The target is a nucleotidyltransferase domain-containing protein from Chloroflexota: MQKRRTQLEAKFGRAWQVAEQGAALLKSEFGAERVAVFGSLLAPNLFHHRSDVDLAVWGLPEDDYFRAVGRLQSLDGQISVDLVVVEMASPRLQKKIAHEGKLL

The starting binder is a nanobody of 125 residues: QVQLQESGGGLVQAGGSLRLSCAASGRTSSIFLVGWFRQAPGKEREFVATIRWSSGSTYYTDSVKGRFTISRDNAKNTVYLQMNSLKPDDTAVYYCAALLILGSVNSDPSQVLYWGQGTQVTVSS

Residues are numbered sequentially along each chain, not by an antibody scheme. The site is mostly helical. The target's Tyr65 and Phe66 form an aromatic patch beside the acidic Glu62, Asp63 and Asp64, and a second stretch runs from Leu83 to Lys96. The nanobody surrounds Phe66 with framework residues and its three binding loops, sets CDR2 against the acids, and reaches the second stretch mainly with CDR3.

All structures and outcomes here come from computation, with no experimental measurement. Each mutant is made from and compared with the incumbent, the best design so far, and its edits are kept only if it takes that place.

## Position 32

What does Phe32Arg do in the binder's CDR1? It is predicted to be strongly deleterious. Phe32 rests against the target's Glu62 and Met88, and with arginine the model finds no reliable binding arrangement. A positive charge near Glu62 looks attractive, but it probably cannot replace a flat ring lying against methionine.

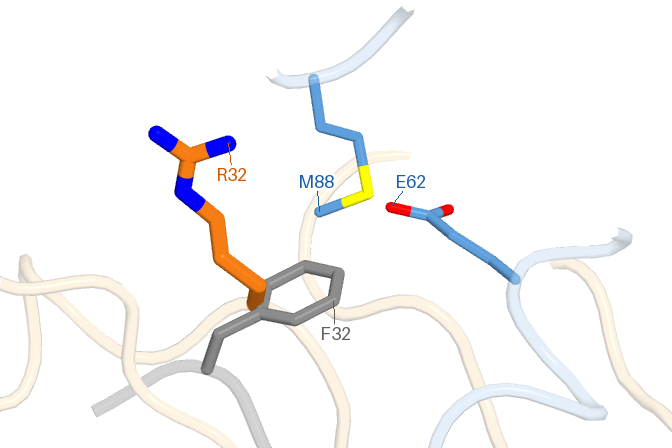
Phe32Arg is shown near Glu62 and Met88, with the old side chain gray, the new one orange and the target's residues blue. Here and below, any dashes link polar atoms that lie close in one sampled model; the text goes by what most predictions agree on, which may be fewer bonds.

## Positions 33, 97, 108 and 113

How does the binder fare with Leu33Gly, Ala97Pro, Asp108Gln and Leu113Phe? By the model, it is far less likely to bind. In the incumbent, Leu33, Ala97 and Leu113 all touch the target's Phe66, while Asp108 meets its Arg92. The mutant cannot be placed with confidence, perhaps because several walls of the pocket around Phe66 change at once.

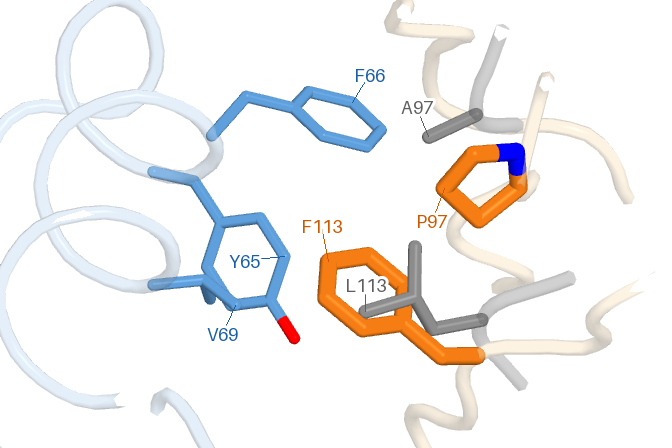
Leu113Phe and Ala97Pro appear with the target's Tyr65, Phe66 and Val69.

## Positions 52 and 113

What follows from pairing Arg52Glu with Leu113Val? The pair is predicted to destabilize the complex greatly, and its geometry becomes uncertain. The binder's Arg52 forms salt bridges with the target's Glu62 and Asp63, so glutamate would face like charges. Valine also has less reach toward the target's Phe66, and either change could be responsible.

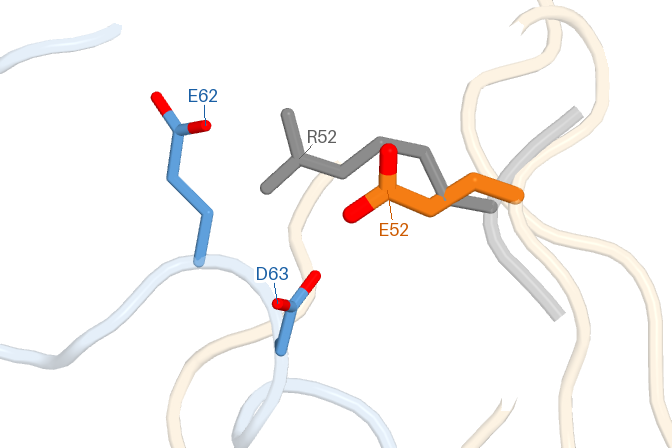
Arg52Glu is laid onto the incumbent's pose beside the target's Glu62 and Asp63.

## Positions 35 and 52

And if the edits are Gly35Leu and Arg52Phe? This mutant is far inferior by the score, with no dependable placement. Phenylalanine cannot make the salt bridges of Arg52. The binder's Gly35 only grazes the target's Phe66, but a leucine there may fill space that the ring needs.

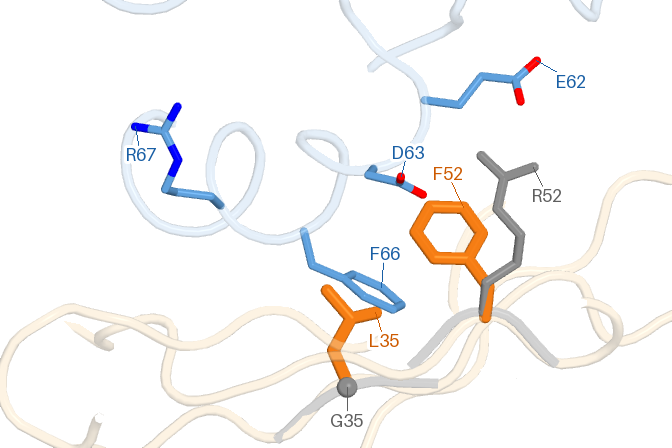
Arg52Phe and Gly35Leu are overlaid on the incumbent's pose with the target's Glu62, Asp63, Phe66 and Arg67.

## Positions 32, 33, 97 and 108

What comes of Phe32Ile, Leu33Pro, Ala97Val and Asp108Pro together? The mutant is predicted to bind much more weakly. The original residues contact the target's Glu62, Tyr65, Phe66, Met88 and Arg92, and no trustworthy structure shows what replaces those contacts. Proline restricts the backbone and removes a hydrogen-bond donor, so distorted loops are one possible cause.

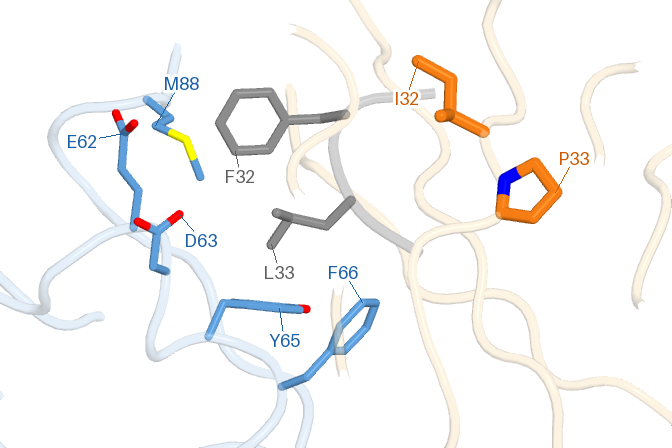
Leu33Pro and Phe32Ile are set onto the incumbent's pose among the target's Glu62, Asp63, Tyr65, Phe66 and Met88.

## Positions 34 and 108

How do Val34Leu and Asp108Asn affect the design? Together they are predicted to be deleterious. Binder residue 34 hardly reaches the target's Phe66 in either form. Asp108 lies against the target's Arg92, whereas asparagine holds no lasting contact, which suggests that a negative charge is useful near that arginine.

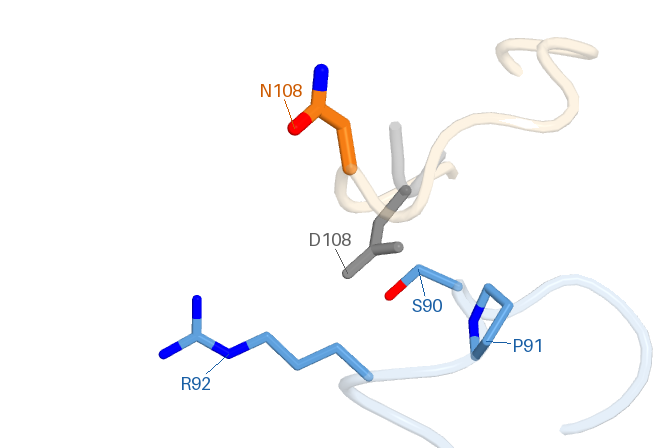
Asp108Asn is drawn with the target's Ser90, Pro91 and Arg92.

## Positions 33, 109, 111 and 113

Where do Leu33Asp, Pro109His, Gln111Leu and Leu113Arg lead? They leave the nanobody much less likely to bind, by the model, which settles on no clear complex. Charges replace two leucines that cover the target's Phe66, and burying charge is costly. Leucine also lacks the amide with which the binder's Gln111 can hydrogen-bond to the backbone of the target's Val85. The binder's Pro109 has no stable contact to lose.

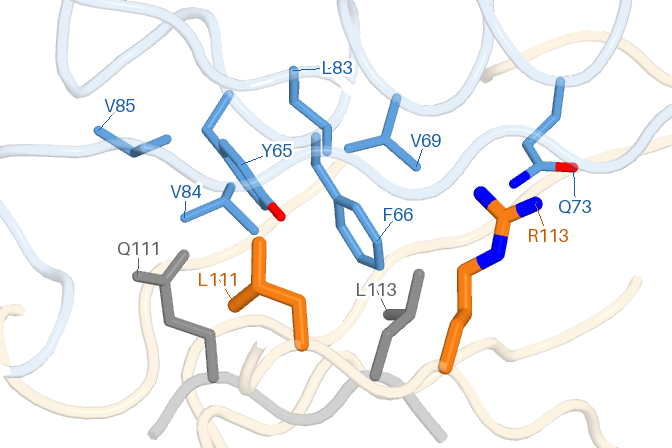
Gln111Leu and Leu113Arg are shown with target residues including Tyr65, Phe66, Val84 and Val85.

## Positions 59 and 104

What happens with Tyr59Arg and Ser104Asp? The mutant is predicted to bind more tightly and becomes the incumbent. In CDR2, Arg59 turns tyrosine's hydrogen bond to the target's Asp63 into a salt bridge while still lying against it. Elsewhere, the binder's Ser57 gains a hydrogen bond to Asp63, and its Asp108 a salt bridge to the target's Arg92. Residue 104 has no steady partner before or after, so Arg59 is the likelier cause, though it is not tested alone.

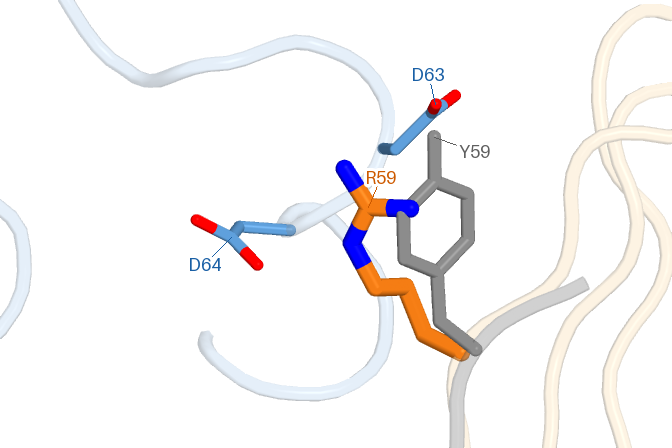
Tyr59Arg appears beside the target's Asp63 and Asp64.

## Positions 59 and 107

How does a mutant with Arg59Phe and Ser107Thr compare? It is inferior by the score. Phe59 leans on the target's Arg67, and the target's Asp63 loses both the salt bridge and the hydrogen bond from the binder's Ser57. Residue 107 makes no lasting contact either way. Tyrosine, arginine and phenylalanine together suggest that position 59 benefits from a polar partner for Asp63, preferably a positive one.

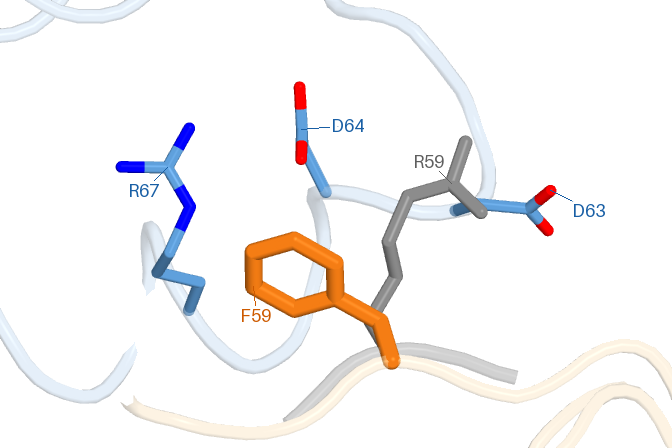
Arg59Phe is shown with the target's Asp63, Asp64 and Arg67.

## Positions 33 and 101

What is the effect of Leu33Met with Ile101Trp? These edits are predicted to destabilize the complex severely. Met33 keeps the target's Phe66 but exchanges Tyr65 for Asp63. Trp101 stays against the target's Met88 and adds a hydrogen bond to its backbone, while the binder's Leu99 reaches Phe66. The lost packing on Tyr65 may matter, but the contacts do not explain so large a drop.

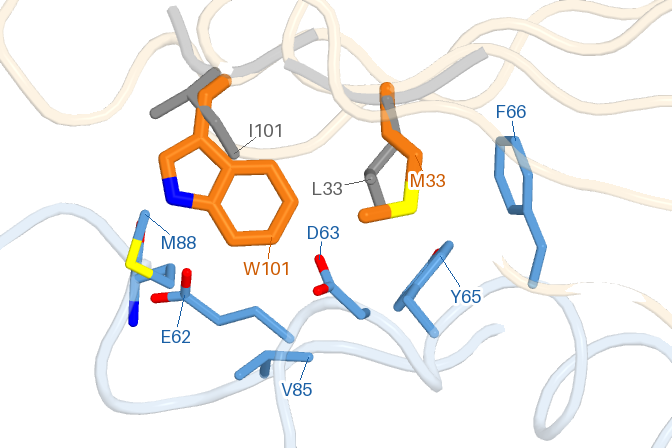
Leu33Met and Ile101Trp are drawn with the target's Glu62, Asp63, Tyr65, Phe66, Val85 and Met88.

## Position 110

What does Ser110Glu do in CDR3? It is predicted to be beneficial, and it is carried forward. Serine only brushes the target's Met88, Ala89 and Ser90. Glutamate hydrogen-bonds to both the backbone and the side chain of Ser90 and rests against the target's Leu93. Its longer reach apparently outweighs the loss of the salt bridge between the binder's Asp108 and the target's Arg92.

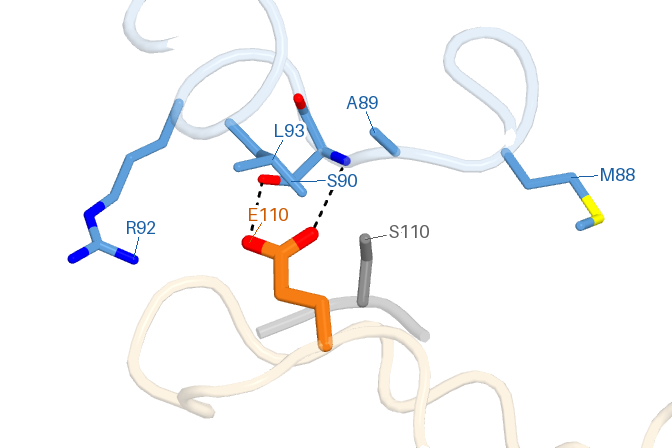
Ser110Glu appears with the target's Met88, Ala89, Ser90, Arg92 and Leu93.

## Positions 57 and 98

How does the design respond to Ser57His and Ala98Tyr? It is predicted to bind far more weakly. Locally little changes: His57 keeps the hydrogen bond to the target's Asp63, and residue 98 still scarcely meets its Phe66. However, the binder's Glu110 lets go of Ser90 and Leu93, which hints that CDR3 shifts. New packing by the binder's Leu99 on Phe66, and by its Asp108 on Ser90 and Arg92, does not appear to compensate.

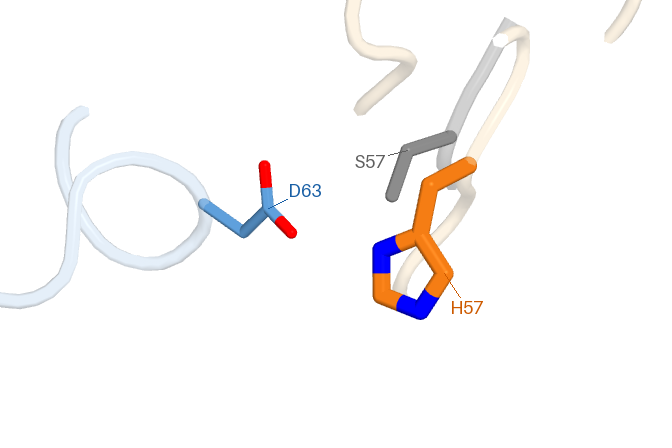
Ser57His is shown next to the target's Asp63.

## Position 113

What about Leu113Trp alone? By the model, binding becomes far less likely. The binder's Leu113 sits against the target's Phe66, and with tryptophan no convincing complex emerges. Both side chains are hydrophobic, so size or shape is the probable difficulty.

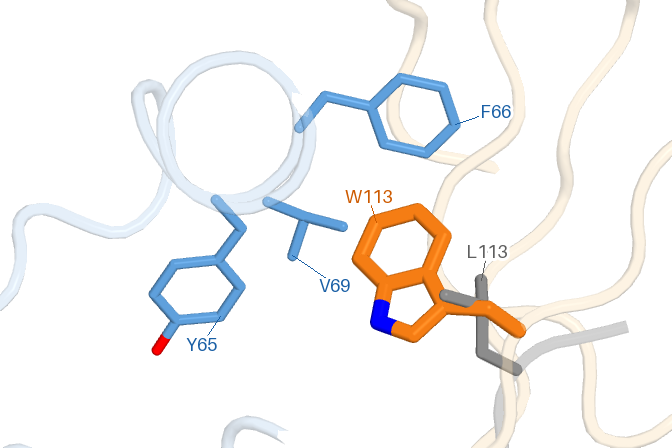
Leu113Trp is drawn with the target's Tyr65, Phe66 and Val69.

## Position 33

How does Leu33Val fare by itself? The edit is predicted to be highly deleterious, leaving the nanobody's placement unresolved. Leu33 spans the target's Tyr65 and Phe66. Valine is one carbon shorter and branches nearer the backbone, so it may be unable to cover both rings.

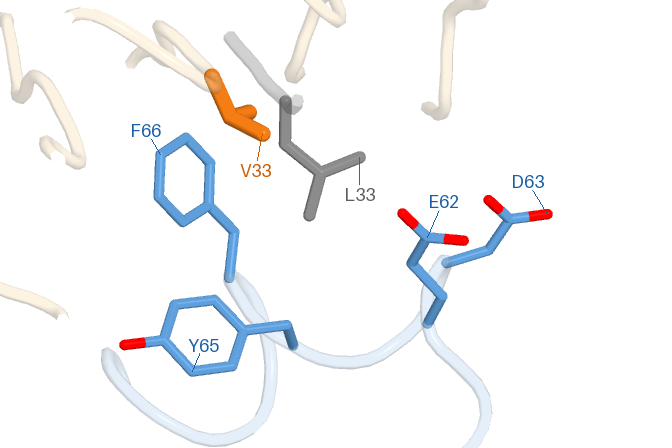
Leu33Val appears with the target's Glu62, Asp63, Tyr65 and Phe66.

## Positions 34, 50, 52 and 113

What results from Val34Thr, Thr50Arg, Arg52Lys and Leu113Phe? By the score, the mutant is far inferior. Arg50 stays on the target's Phe66 and adds a salt bridge to Asp63, while Lys52 bridges only to Glu62. Phe113 extends from Phe66 to the target's Val69, Gly70 and Gln73, and residue 34 remains marginal.

The binder's Phe37, Glu44 and Gln111 also gain contacts, but its Phe32 parts from Glu62 and its Ser57 from Asp63. These changes offer no clear explanation, and they show that added contacts need not improve a design.

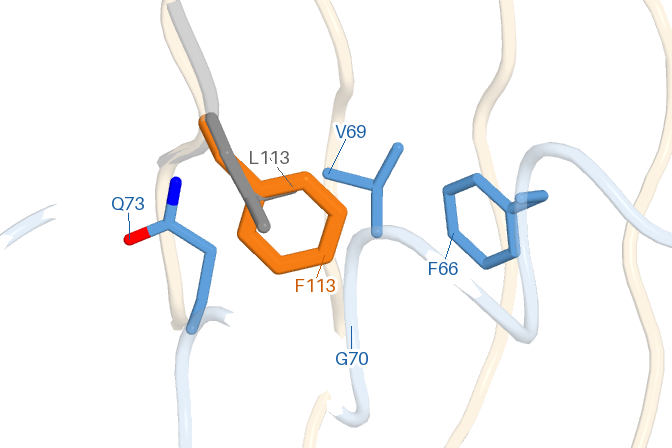
Leu113Phe is shown with the target's Phe66, Val69, Gly70 and Gln73, with the old binder laid onto the new pose.

## Position 35

What does Gly35Asp bring? It is predicted to destabilize the complex sharply, and the model gives no secure structure. The binder's Gly35 lies just within reach of the target's Phe66, so aspartate would put both bulk and charge beside the ring. The earlier mutant containing Gly35Leu is also consistent with a need for open space here.

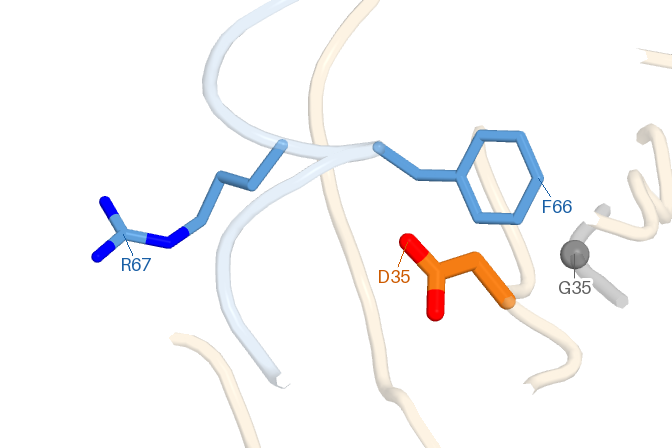
Gly35Asp is drawn near the target's Phe66 and Arg67.

## Positions 32, 52, 53 and 101

What do Phe32Tyr, Arg52Ser, Trp53Phe and Ile101Leu do together? They are predicted to stabilize the complex, and all four are kept. Tyr32 preserves the ring's contact with the target's Glu62 and Met88 and adds a hydrogen bond to Glu62. Ser52 gives up arginine's salt bridges but hydrogen-bonds to Glu62, as the binder's Ser55 now does, and its Leu33 also meets that glutamate. Leu101 only skims Met88, and residue 53 still has no steady contact.

The hydrogen bonds around Glu62 plausibly make up for the lost charge, though no single edit can be credited. Position 52 evidently does not require arginine in this setting.

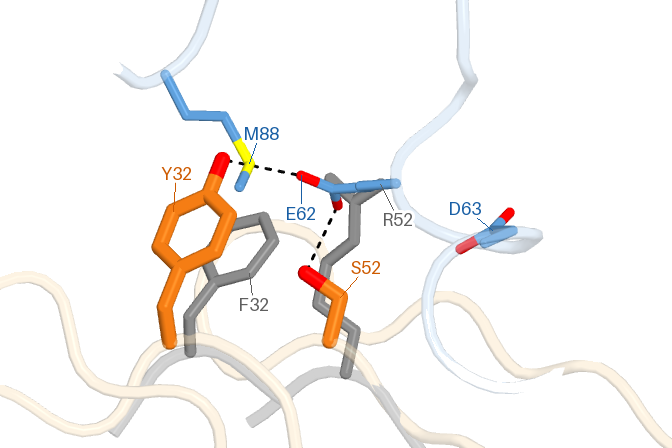
Phe32Tyr and Arg52Ser appear with the target's Glu62, Asp63 and Met88.

## The resulting design

This last incumbent is the best overall and is predicted to bind far more tightly than the starting nanobody. It carries Phe32Tyr, Arg52Ser, Trp53Phe, Tyr59Arg, Ile101Leu, Ser104Asp and Ser110Glu, and its interface is modelled with confidence.

Its sequence is: QVQLQESGGGLVQAGGSLRLSCAASGRTSSIYLVGWFRQAPGKEREFVATISFSSGSTRYTDSVKGRFTISRDNAKNTVYLQMNSLKPDDTAVYYCAALLLLGDVNSDPEQVLYWGQGTQVTVSS

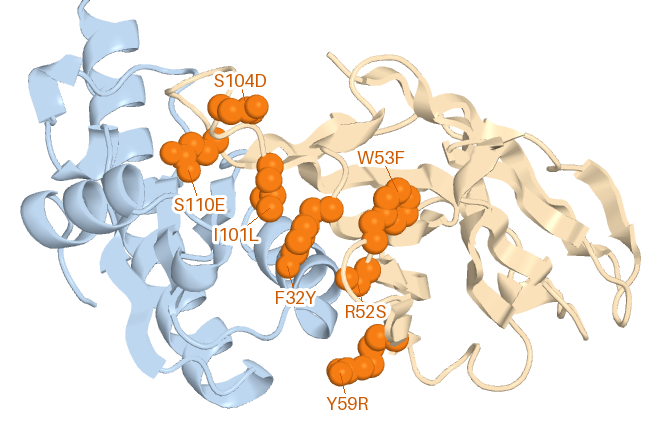
The whole final complex has the target in pale blue and the binder in pale orange, with side chains that differ from the start as orange spheres.

## What this target wants

The predictions favor a close-fitting, uncharged pocket for the target's Phe66, built from the binder's Leu33, Phe37, Phe47, Thr50, Ala97 and Leu113, with Leu33 and Leu99 covering the target's Tyr65. Single edits argue against valine at binder position 33, aspartate in place of Gly35 and tryptophan at 113. Even swapping one hydrophobic residue for another can be costly here.

At the target's acidic patch, they favor hydrogen-bond donors and a well-placed positive charge. The binder's Tyr32, Ser52 and Ser55 engage Glu62, its Ser57 engages Asp63, and its Arg59 forms salt bridges with Asp63 and Asp64. Position 32 does best with an aromatic ring and poorly with arginine, so positive charge does not help everywhere near the acids.

Along the second stretch, the predictions favor polar CDR3 side chains long enough to reach the target's backbone. The binder's Gln111 bonds to Val85, and its Glu110 holds Ser90, touches Leu93 and, in the final design, pairs with Arg92. They disfavor combinations that add bulk at the expense of these bonds or of the fit around the aromatic patch, even when new contacts appear elsewhere.